Mutating a minibinder against an MBL fold metallo-hydrolase

The target is an MBL fold metallo-hydrolase from Pseudomonadota, or possibly one domain of it.

Target sequence: MSHRRGSPMQPNVHGIFHQPTGSVQYIIWDPASRACAIIDPVLDFDRGSATFSATSADELLRFVGRHELKVELIVDTHPHADHMSAAAYLSDRTGSPTAIGERVAIVQQMWRERYDLPELPVDGRQWHRLLRHGDTITIGSVDLAVAYAPGHTLASIILYNEDVAFVNDTVFLPDVGTARADFPGGSAEELWQTISAIVALPKQVRLMVGHDYPPQGRTAAWECSIDEQRENIHLAGRSAVDFVAWRQSRDATLPLPDLMLLALQVNLNGGRPPLKALDGRRFLKVPVDYTHL

Starting binder sequence: MEETKEEAVREAAEEGFKLIEKERKKGGKNIEEKEKRFLEFLERIKELSLSSKLFTPKFLKRMVLRRIRAFFLSEGFDVLEEDFKLKR

A model of the two together, with the target as the first chain:
């Protein structure tokens, strides 16, 4: 028996930027076994025609096929407010289980009433796995720890190990800053604590962010080092108290994401529209404010 | 009552020393130099693993065992399937 049984120490990570939303989709895999996980996949949606399309998700599947990867888990790091999740679509196509942080159930309870969706399950049953703080995800020889990462949403999680951290919508690249914290269940105080824990990870950990909004003249990017965050335009020179005040003031000026009311109901239902007529047609329900009239 | 991060790393490292001693008894080549490299490798892992509050003792033990396994494979040891296995 002469075949060596070793495997590479580092996982492979591939990010795919979604231009319309500024979000980043990830594939992480074990080079030896080719087992992979997909993180925060996007399902395209045209709001004008109310049409879903799988262009972005199919690009992920082509990458999986080209690299002969075995999809073993599909993870949403939180219920996204700015784009539709491809988790259900990819699960249907690959047979892979889907996962999200267990606190999604709290977010489902909050939004079921606001959407008036009495039949929406609010126990997270839409996903195959509910992840808890301190859990480990294993993909071949690659382990990822799970931690709650509240601030942007109360249900947010991060996935990390000694090589890489998928930090989603917490801290962004240094020239972009940090995520907003004013959605229901959001907290600027918790966001500061979450970011503080992230930047206390070992210095060699590569940070993989959830969005990029490149300043003029820079191309899209999504990886940075821990040390680079010292120069983060939202963090540098601020105490916790200063950050919270600044974050809240900035958030008060931001519009809601264009797709928020359309996307949350889908993403809180595992990536499927929650309303289905007896004839199979799908609907989205949009709460409106008519009280000012 | 609960395992510390230091204890988890120490227990994982003991698995590596057991494999070194087994190879020493067989008269393995360059075992002193390989042990020196293992000690250096352990120091790097300790610095990495003990500095962050985000790593639990359980996760650290899994990580250290996996990296130790990879180290010994790269050094040409005959690593069995049951070597470096997380116990419960």
């Amino acid at each position: 028996m002469s075949h060596r049984r070793g495997s590479p120490m580092q996982p492979n990570v591939h990010g795919i930027f979604h231009q319309p939303t500024g979000s980043v989709q990830y594939i992480i895999w074990d080079p030896a076994s080719r087992a992979c996980a997909i993180i925060d996949p996007v399902l395209d949606f045209d709001r004008g025609s109310a049409t879903f399309s799988a262009t972005s998700a199919d690009e992920l599947l082509r990458f999986v096929g080209r690299h002969e990867l075995k999809v073993e888990l599909i993870v949403d790091t939180h219920p996204h407010a700015d784009h539709m999740s491809a988790a259900a679509y990819l699960s249907d196509r690959t047979g892979s289980p889907t996962a999200i942080g267990e606190r999604v159930a709290i977010v489902q309870q909050m939004w079921r009433e606001r959407y008036d969706l009495p039949e929406l399950p609010v126990d997270g049953r839409q996903w195959h796995r509910l992840l808890r703080h301190g859990d480990t995800i294993t993909i071949g020889s690659v382990d990822l720890a799970v931690a709650y990462a509240p601030g942007h949403t109360l249900a947010s999680i991060i996935l990390y190990n000694e090589d890489v951290a998928f930090v989603n919508d917490t801290v962004f690249l240094p020239d972009v800053g940090t995520a907003r914290a004013d959605f229901p269940g959001g907290s600027a105080e918790e966001l500061w604590q979450t970011i503080s824990a992230i930047v206390a990870l070992p210095k060699q950990v590569r940070l993989m962010v959830g969005h990029d909004y490149p300043p003029q003249g820079r191309t899209a990017a999504w990886e940075c080092s821990i040390d680079e965050q010292r120069e983060n335009i939202h963090l540098a020179g601020r105490s916790a108290v200063d950050f919270v005040a600044w974050r809240q003031s900035r958030d008060a000026t931001l519009p809601l994401p264009d797709l928020m009311l359309l996307a949350l109901q889908v993403n809180l239902n595992g990536g499927r529209p929650p309303l289905k007529a007896l004839d199979g047609r799908r609907f989205l329900k949009v709460p409106v404010d008519y009280t000012h009239l | 009552m609960e395992e510390t991060k230091e204890e988890a790393v120490r227990e994982a490292a003991e698995e590596g020393f057991k494999l070194i001693e087994k190879e020493r008894k067989k008269g393995g080549k360059n075992i002193e130099e390989k042990e020196k490299r293992f000690l250096e490798f352990l120091e790097r892992i300790k610095e990495l693993s003990l500095s962050s509050k985000l790593f639990t003792p359980k996760f650290l033990k899994r990580m250290v065992l996996r990296r130790i396994r990879a180290f010994f494979l790269s050094e040409g040891f005959d690593v069995l399937e049951e070597d470096f296995k997380l116990k419960r």

All structures and binding outcomes here are computer predictions, not measurements.

What happens when the starting binder, our first incumbent, takes the mutations F55M and R67A?

Result: Predicted affinity is lower. The binder's loop residue F55 rests against target Y160, N161, L201 and P202, while R67, in helix 3, forms a salt bridge with target E162. The new design has no reliable bound pose. Losing the aromatic ring, the positive charge or both could be responsible.

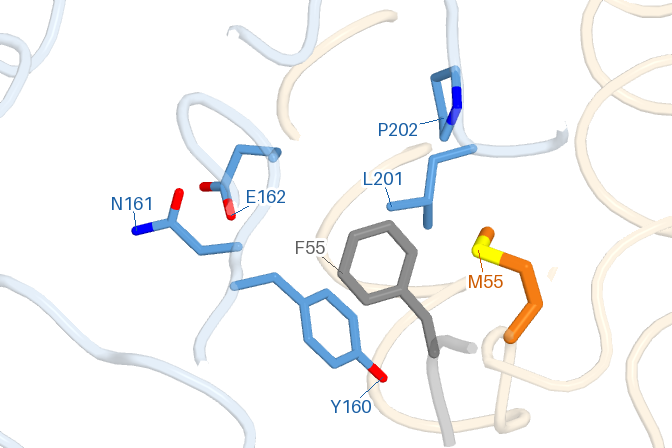
The binder's F55M mutation, with the old side chain in gray, the new one in orange, and target Y160, N161, E162, L201 and P202 in blue. In every panel, a dashed line is a polar contact in that particular model; a bond that most other predictions lack is treated as absent in the text.

How does R66I, in the binder's helix 3, fare on its own?

Result: It is disfavored by the calculation. R66 forms salt bridges with target D143 and E162, which isoleucine cannot do, and the design cannot be placed with confidence. This acidic patch appears to suit arginine's long, positive side chain.

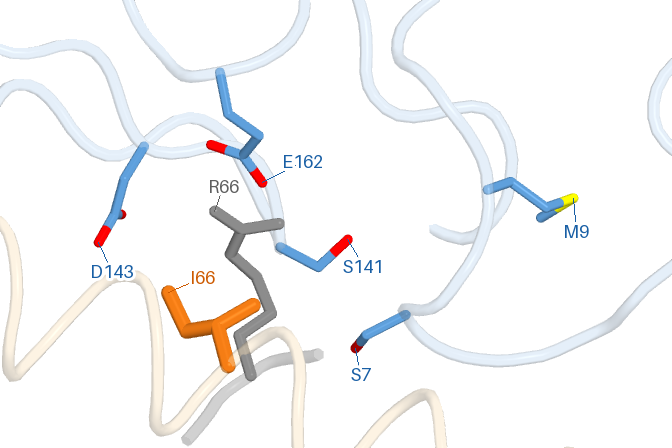
R66I on the binder, with target S141, D143 and E162.

What about changing two other helix 3 residues, with F59M and R67N?

Result: The design is predicted to bind more weakly. Binder F59 lies across target T136, D143, L144, A145 and N161, a surface made mostly of strands that a flat ring may cover better than methionine does. Asparagine also lacks the charge that R67 offers target E162. No dependable pose emerges, and the two effects cannot be separated.

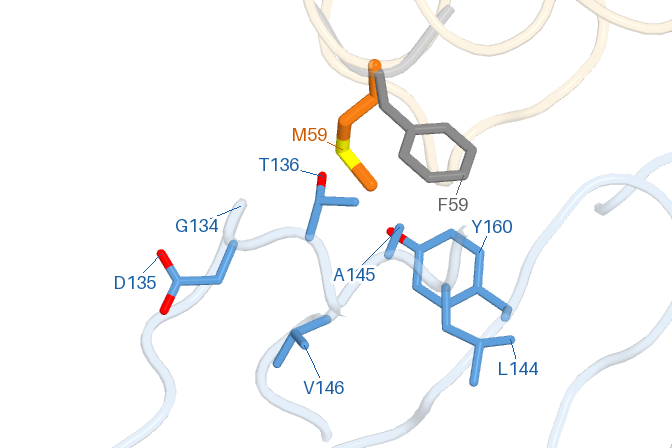
F59M overlaid on the incumbent's pose, with target T136, L144 and A145.

What if the binder takes L54E and F59Y?

Result: The pair is expected to reduce affinity. In the binder's loop, L54 makes a backbone hydrogen bond to target Y160 and nestles among Y160, A197 and L201. Glutamate would bring a charge into that hydrophobic patch, and tyrosine would add a hydroxyl to a ring already in close contact with the target. Either might be costly, but the model offers no trustworthy pose to check.

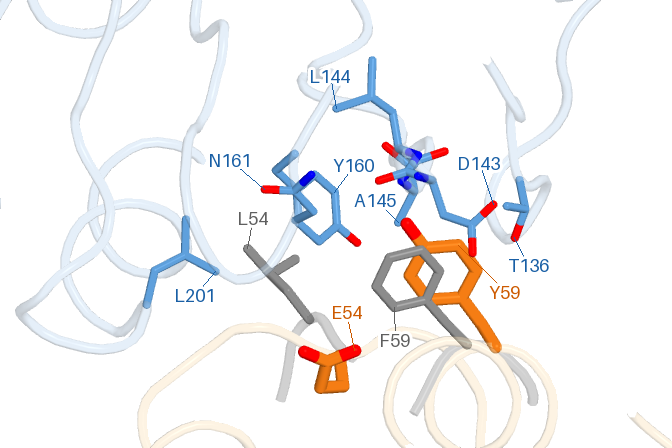
L54E and F59Y overlaid on the incumbent's pose, with target T136, D143, Y160 and L201.

How do S49G, in the binder's loop, and M63I, in helix 3, affect the prediction?

Result: Predicted affinity is much higher, and this design becomes the incumbent. S49 has no lasting contact with the target, whereas G49 grazes target P202. I63 sits against target E162 as methionine did, and binder R62 gains packing against its salt bridge partner, target D143. Glycine may let the loop settle, and the less flexible isoleucine may firm up the packing, but neither can be credited alone.

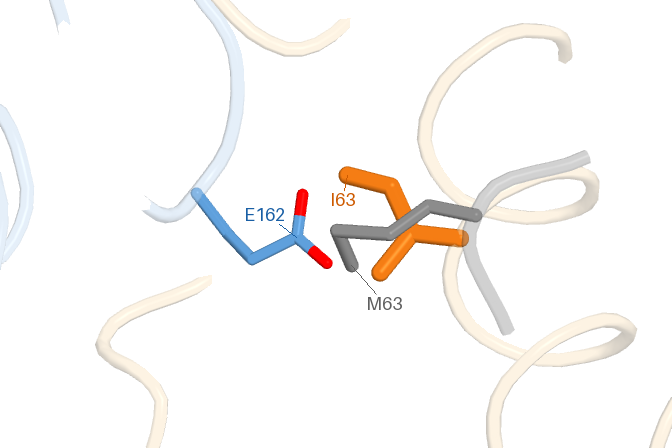
M63I on the binder, beside target E162.

With those mutations carried forward, what do L54S and R62D do?

Result: The calculation strongly disfavors them. Serine is probably too small and polar to reproduce the packing of L54 against target Y160, A197 and L201. Binder R62 touches target T136 and pairs with D143, so aspartate would replace attraction with repulsion. Both are plausible reasons why no convincing complex is found.

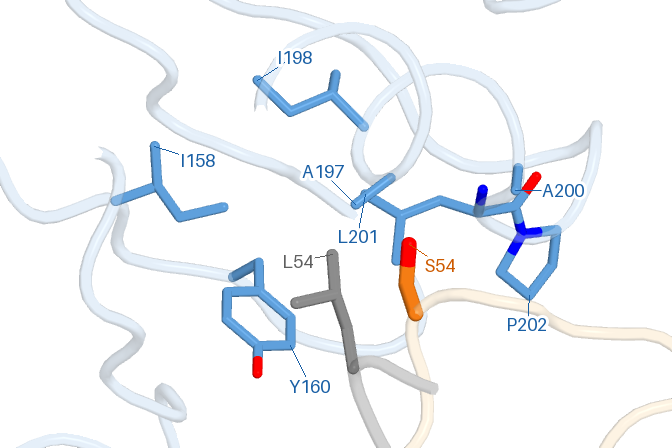
L54S overlaid on the incumbent's pose, with target Y160, A197 and L201.

What comes of L60I and F72M, both in the binder's helix 3?

Result: The design is predicted to bind more tightly and takes over as the incumbent. Neither position keeps contact with the target, before or after. Elsewhere, binder L48 gains a backbone hydrogen bond to target Q204. A small adjustment within the binder is possible, but contacts at the mutated sites do not explain the gain.

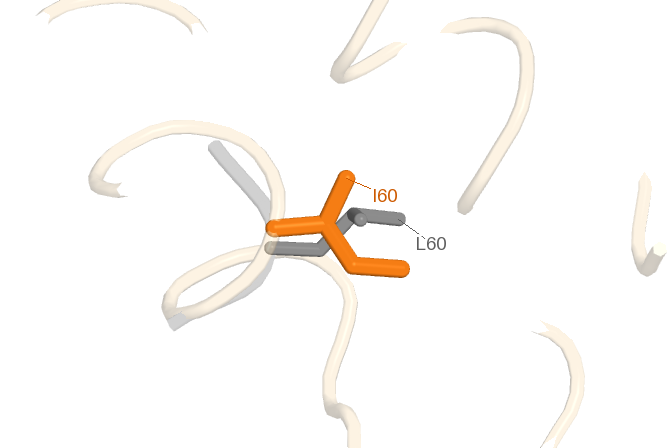
L60I on the binder, with no target residue near enough to draw.

How does this incumbent respond to L54F and R67L?

Result: Predicted affinity is much lower. Phenylalanine keeps binder position 54 hydrophobic but may be too bulky for the space among target Y160, A197 and L201. Binder R67 now rests on target P8 and forms salt bridges with E162 and D163, which leucine cannot maintain. The pose is unreliable, and either mutation could account for the loss.

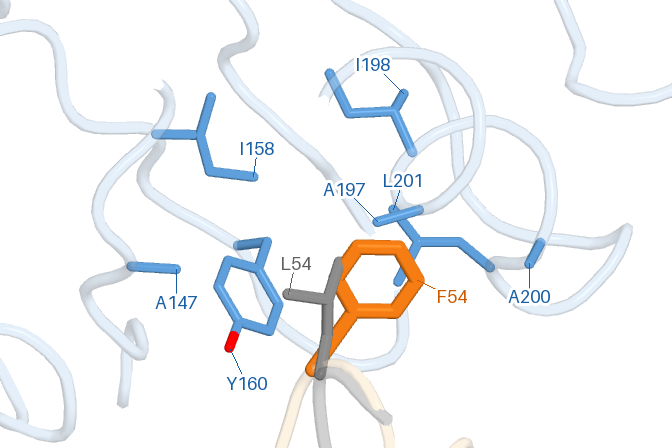
L54F overlaid on the incumbent's pose, with target I158, Y160, A197 and L201.

Does R88F, at the binder's last residue, change anything?

Result: Predicted affinity is about the same, so the incumbent stays. Neither arginine nor phenylalanine engages the target steadily here, which probably explains why such different side chains fare alike.

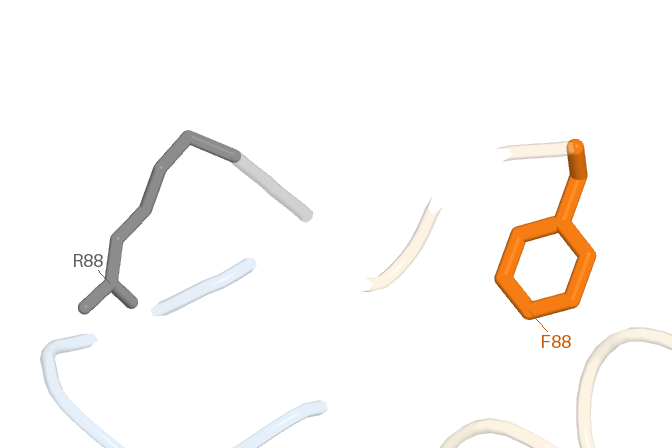
R88F with the old binder overlaid on the new pose, and no target residue close enough to show.

And what of I63N together with R88L?

Result: This design is predicted to bind far more weakly. Binder I63 leans on target E162, while R88 has no steady partner, and with both changed the pose is uncertain. Since position 88 tolerates phenylalanine, the polar asparagine at 63 is the likelier cause, though it is not tested alone.

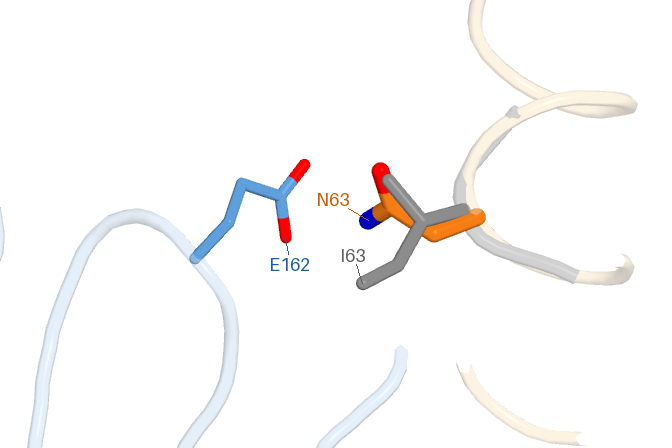
I63N overlaid on the incumbent's pose, with target E162.

What follows from L48I, in the binder's helix 2, and K53P, in the loop after it?

Result: They are expected to reduce affinity sharply. The backbone hydrogen bond from L48 to target Q204 disappears, and I48 only brushes P202 and Q204. K53 has no regular contact, and P53 just reaches target A200. Isoleucine branches close to the backbone and proline restricts it, so either may distort the stretch leading to binder L54 and F55.

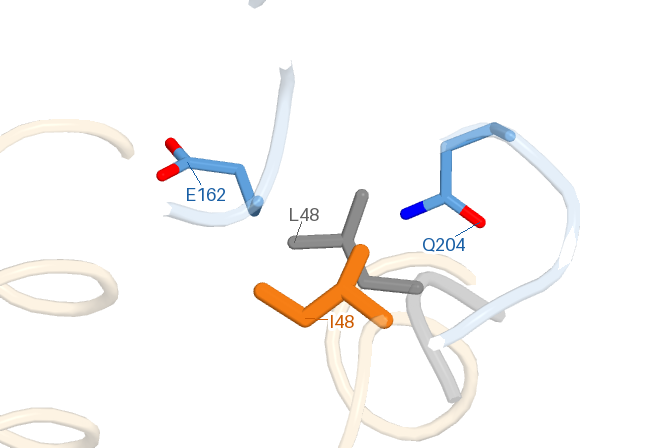
L48I on the binder, with target E162 and Q204.

What does R62D do by itself?

Result: It is strongly disfavored by the calculation. In the incumbent, R62 lies against target T136 and D143. The shorter aspartate makes only glancing contact with D143, and the binder shifts on the target. Lost reach and repulsion between two acids are likely causes, and this mutation does harm without any help from L54S.

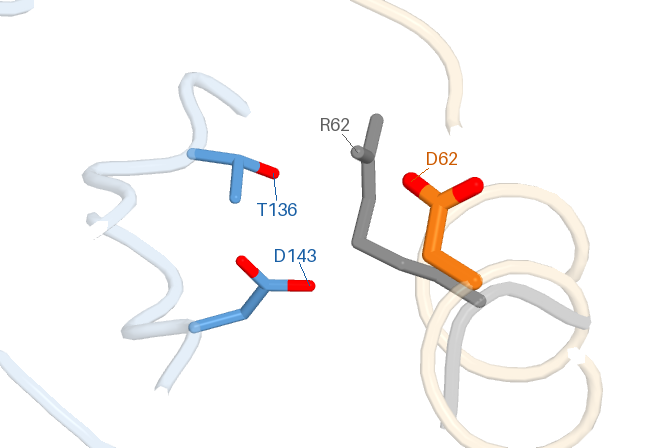
R62D on the binder, with target T136 and D143.

How do L54R and R88I fare together?

Result: Predicted affinity is far lower. Arginine at binder position 54 would push a long, charged side chain into the patch formed by target Y160, A197 and L201, and the model settles on no clear pose. R88 has no steady contact to lose, so suspicion falls mainly on L54R.

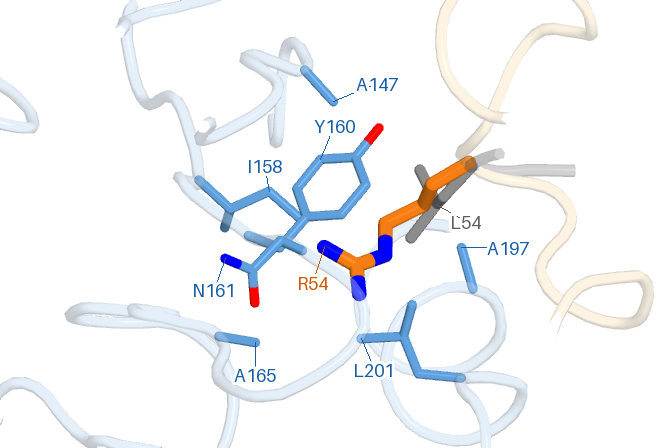
L54R overlaid on the incumbent's pose, with target Y160, A197 and L201.

What happens with K85P, in the loop near the binder's end?

Result: It is expected to enhance affinity, and the design becomes the incumbent. Neither lysine nor proline holds a contact with the target here. Elsewhere, binder F41 gains packing against target G6 and binder R66 against target D143, although binder R37 also comes near the like charge of target R5. Proline may stiffen the tail, but the contacts do not show how that would reach the interface.

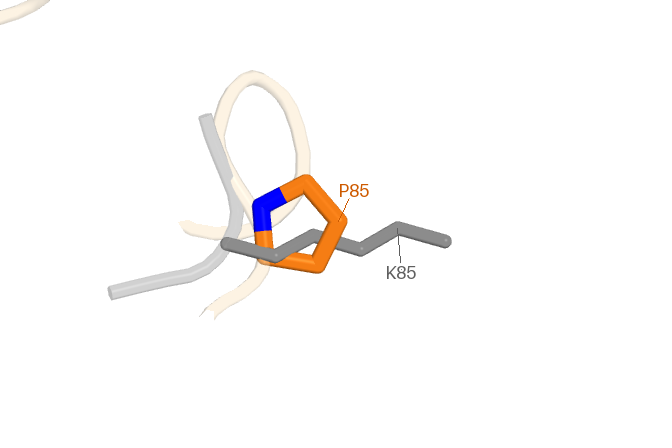
K85P on the binder, with no target residue near enough to draw.

With P85 carried forward, what is the effect of F55L and R66K?

Result: The design is predicted to bind much more weakly. Binder F55 now touches target Y160, N161, E162, L201 and P202. Binder R66 lies against target S141 and D143, with a hydrogen bond to the S141 backbone and a salt bridge to D143. Leucine stays hydrophobic and lysine stays positive, yet no reliable pose survives. This suggests that the ring's breadth, arginine's hydrogen bonding geometry or both matter.

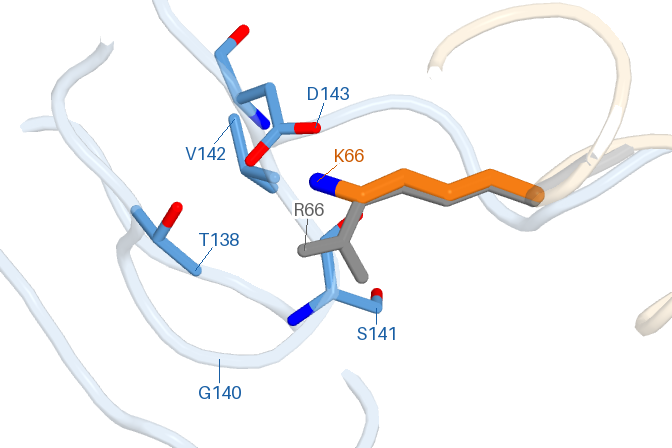
R66K overlaid on the incumbent's pose, with target S141 and D143.

What about F41L, in the binder's helix 2?

Result: Predicted affinity is essentially unchanged, and the incumbent keeps its place. F41 rests against target G6, which leucine only skims, while binder S52 gains contact with target L201. The two changes may offset each other, or the contact with G6 may simply contribute little.

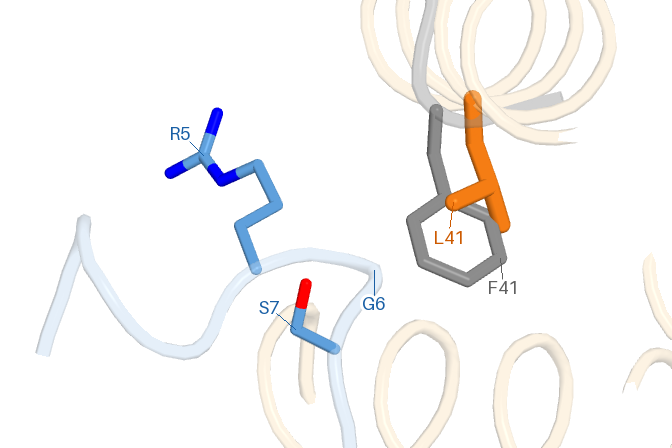
F41L on the binder, with target R5, G6 and S7.

How does the binder fare with R62E?

Result: The calculation disfavors it heavily. R62 touches target T136, donates a hydrogen bond to T138 and forms a salt bridge with D143. With glutamate, the design cannot be positioned with any certainty. Being longer than aspartate does not rescue it, which points to negative charge beside target D143 as a problem common to both.

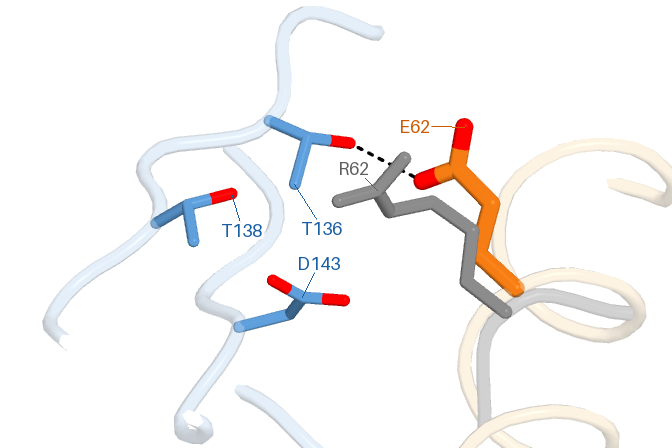
R62E on the binder, with target T136, T138 and D143.

The best design overall carries S49G, L60I, M63I, F72M and K85P. It is predicted to bind far more tightly than the starting binder, and its interface is modelled with confidence.

Final binder sequence: MEETKEEAVREAAEEGFKLIEKERKKGGKNIEEKEKRFLEFLERIKELGLSSKLFTPKFIKRIVLRRIRAFMLSEGFDVLEEDFPLKR

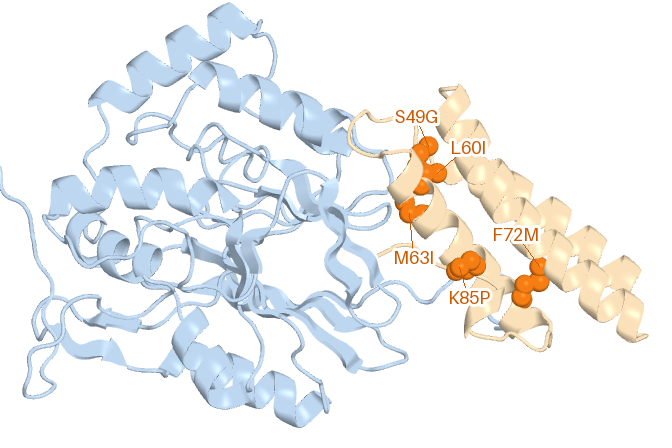
The whole final complex, with the target in pale blue, the binder in pale orange, and the side chains that differ from the start as orange spheres.

Against this target, the predictions favor a binder that combines well-fitted hydrophobic side chains with a row of arginines. Binder L54 and F55 cover the patch around target Y160 and L201, F59 spreads over the strands near target L144 and A145, and I63 rests on target E162. In helix 3, binder R62 and R66 pair with target D143, and R67 with target E162 and D163. The evidence is most direct for R62 and R66, which are each mutated alone; the others are changed only in pairs.

The predictions argue against an acid at binder position 62 and against giving up arginine at 66 or 67. Every design that replaces L54, F55 or F59 loses predicted affinity, even with similar chemistry, as do those with asparagine at 63 or with L48I and K53P together. Position 41 tolerates leucine and position 88 phenylalanine. The favored designs leave the leucine at 54, the two central rings and the three arginines intact and adjust their surroundings, through G49 with I63, I60 with M72, and P85.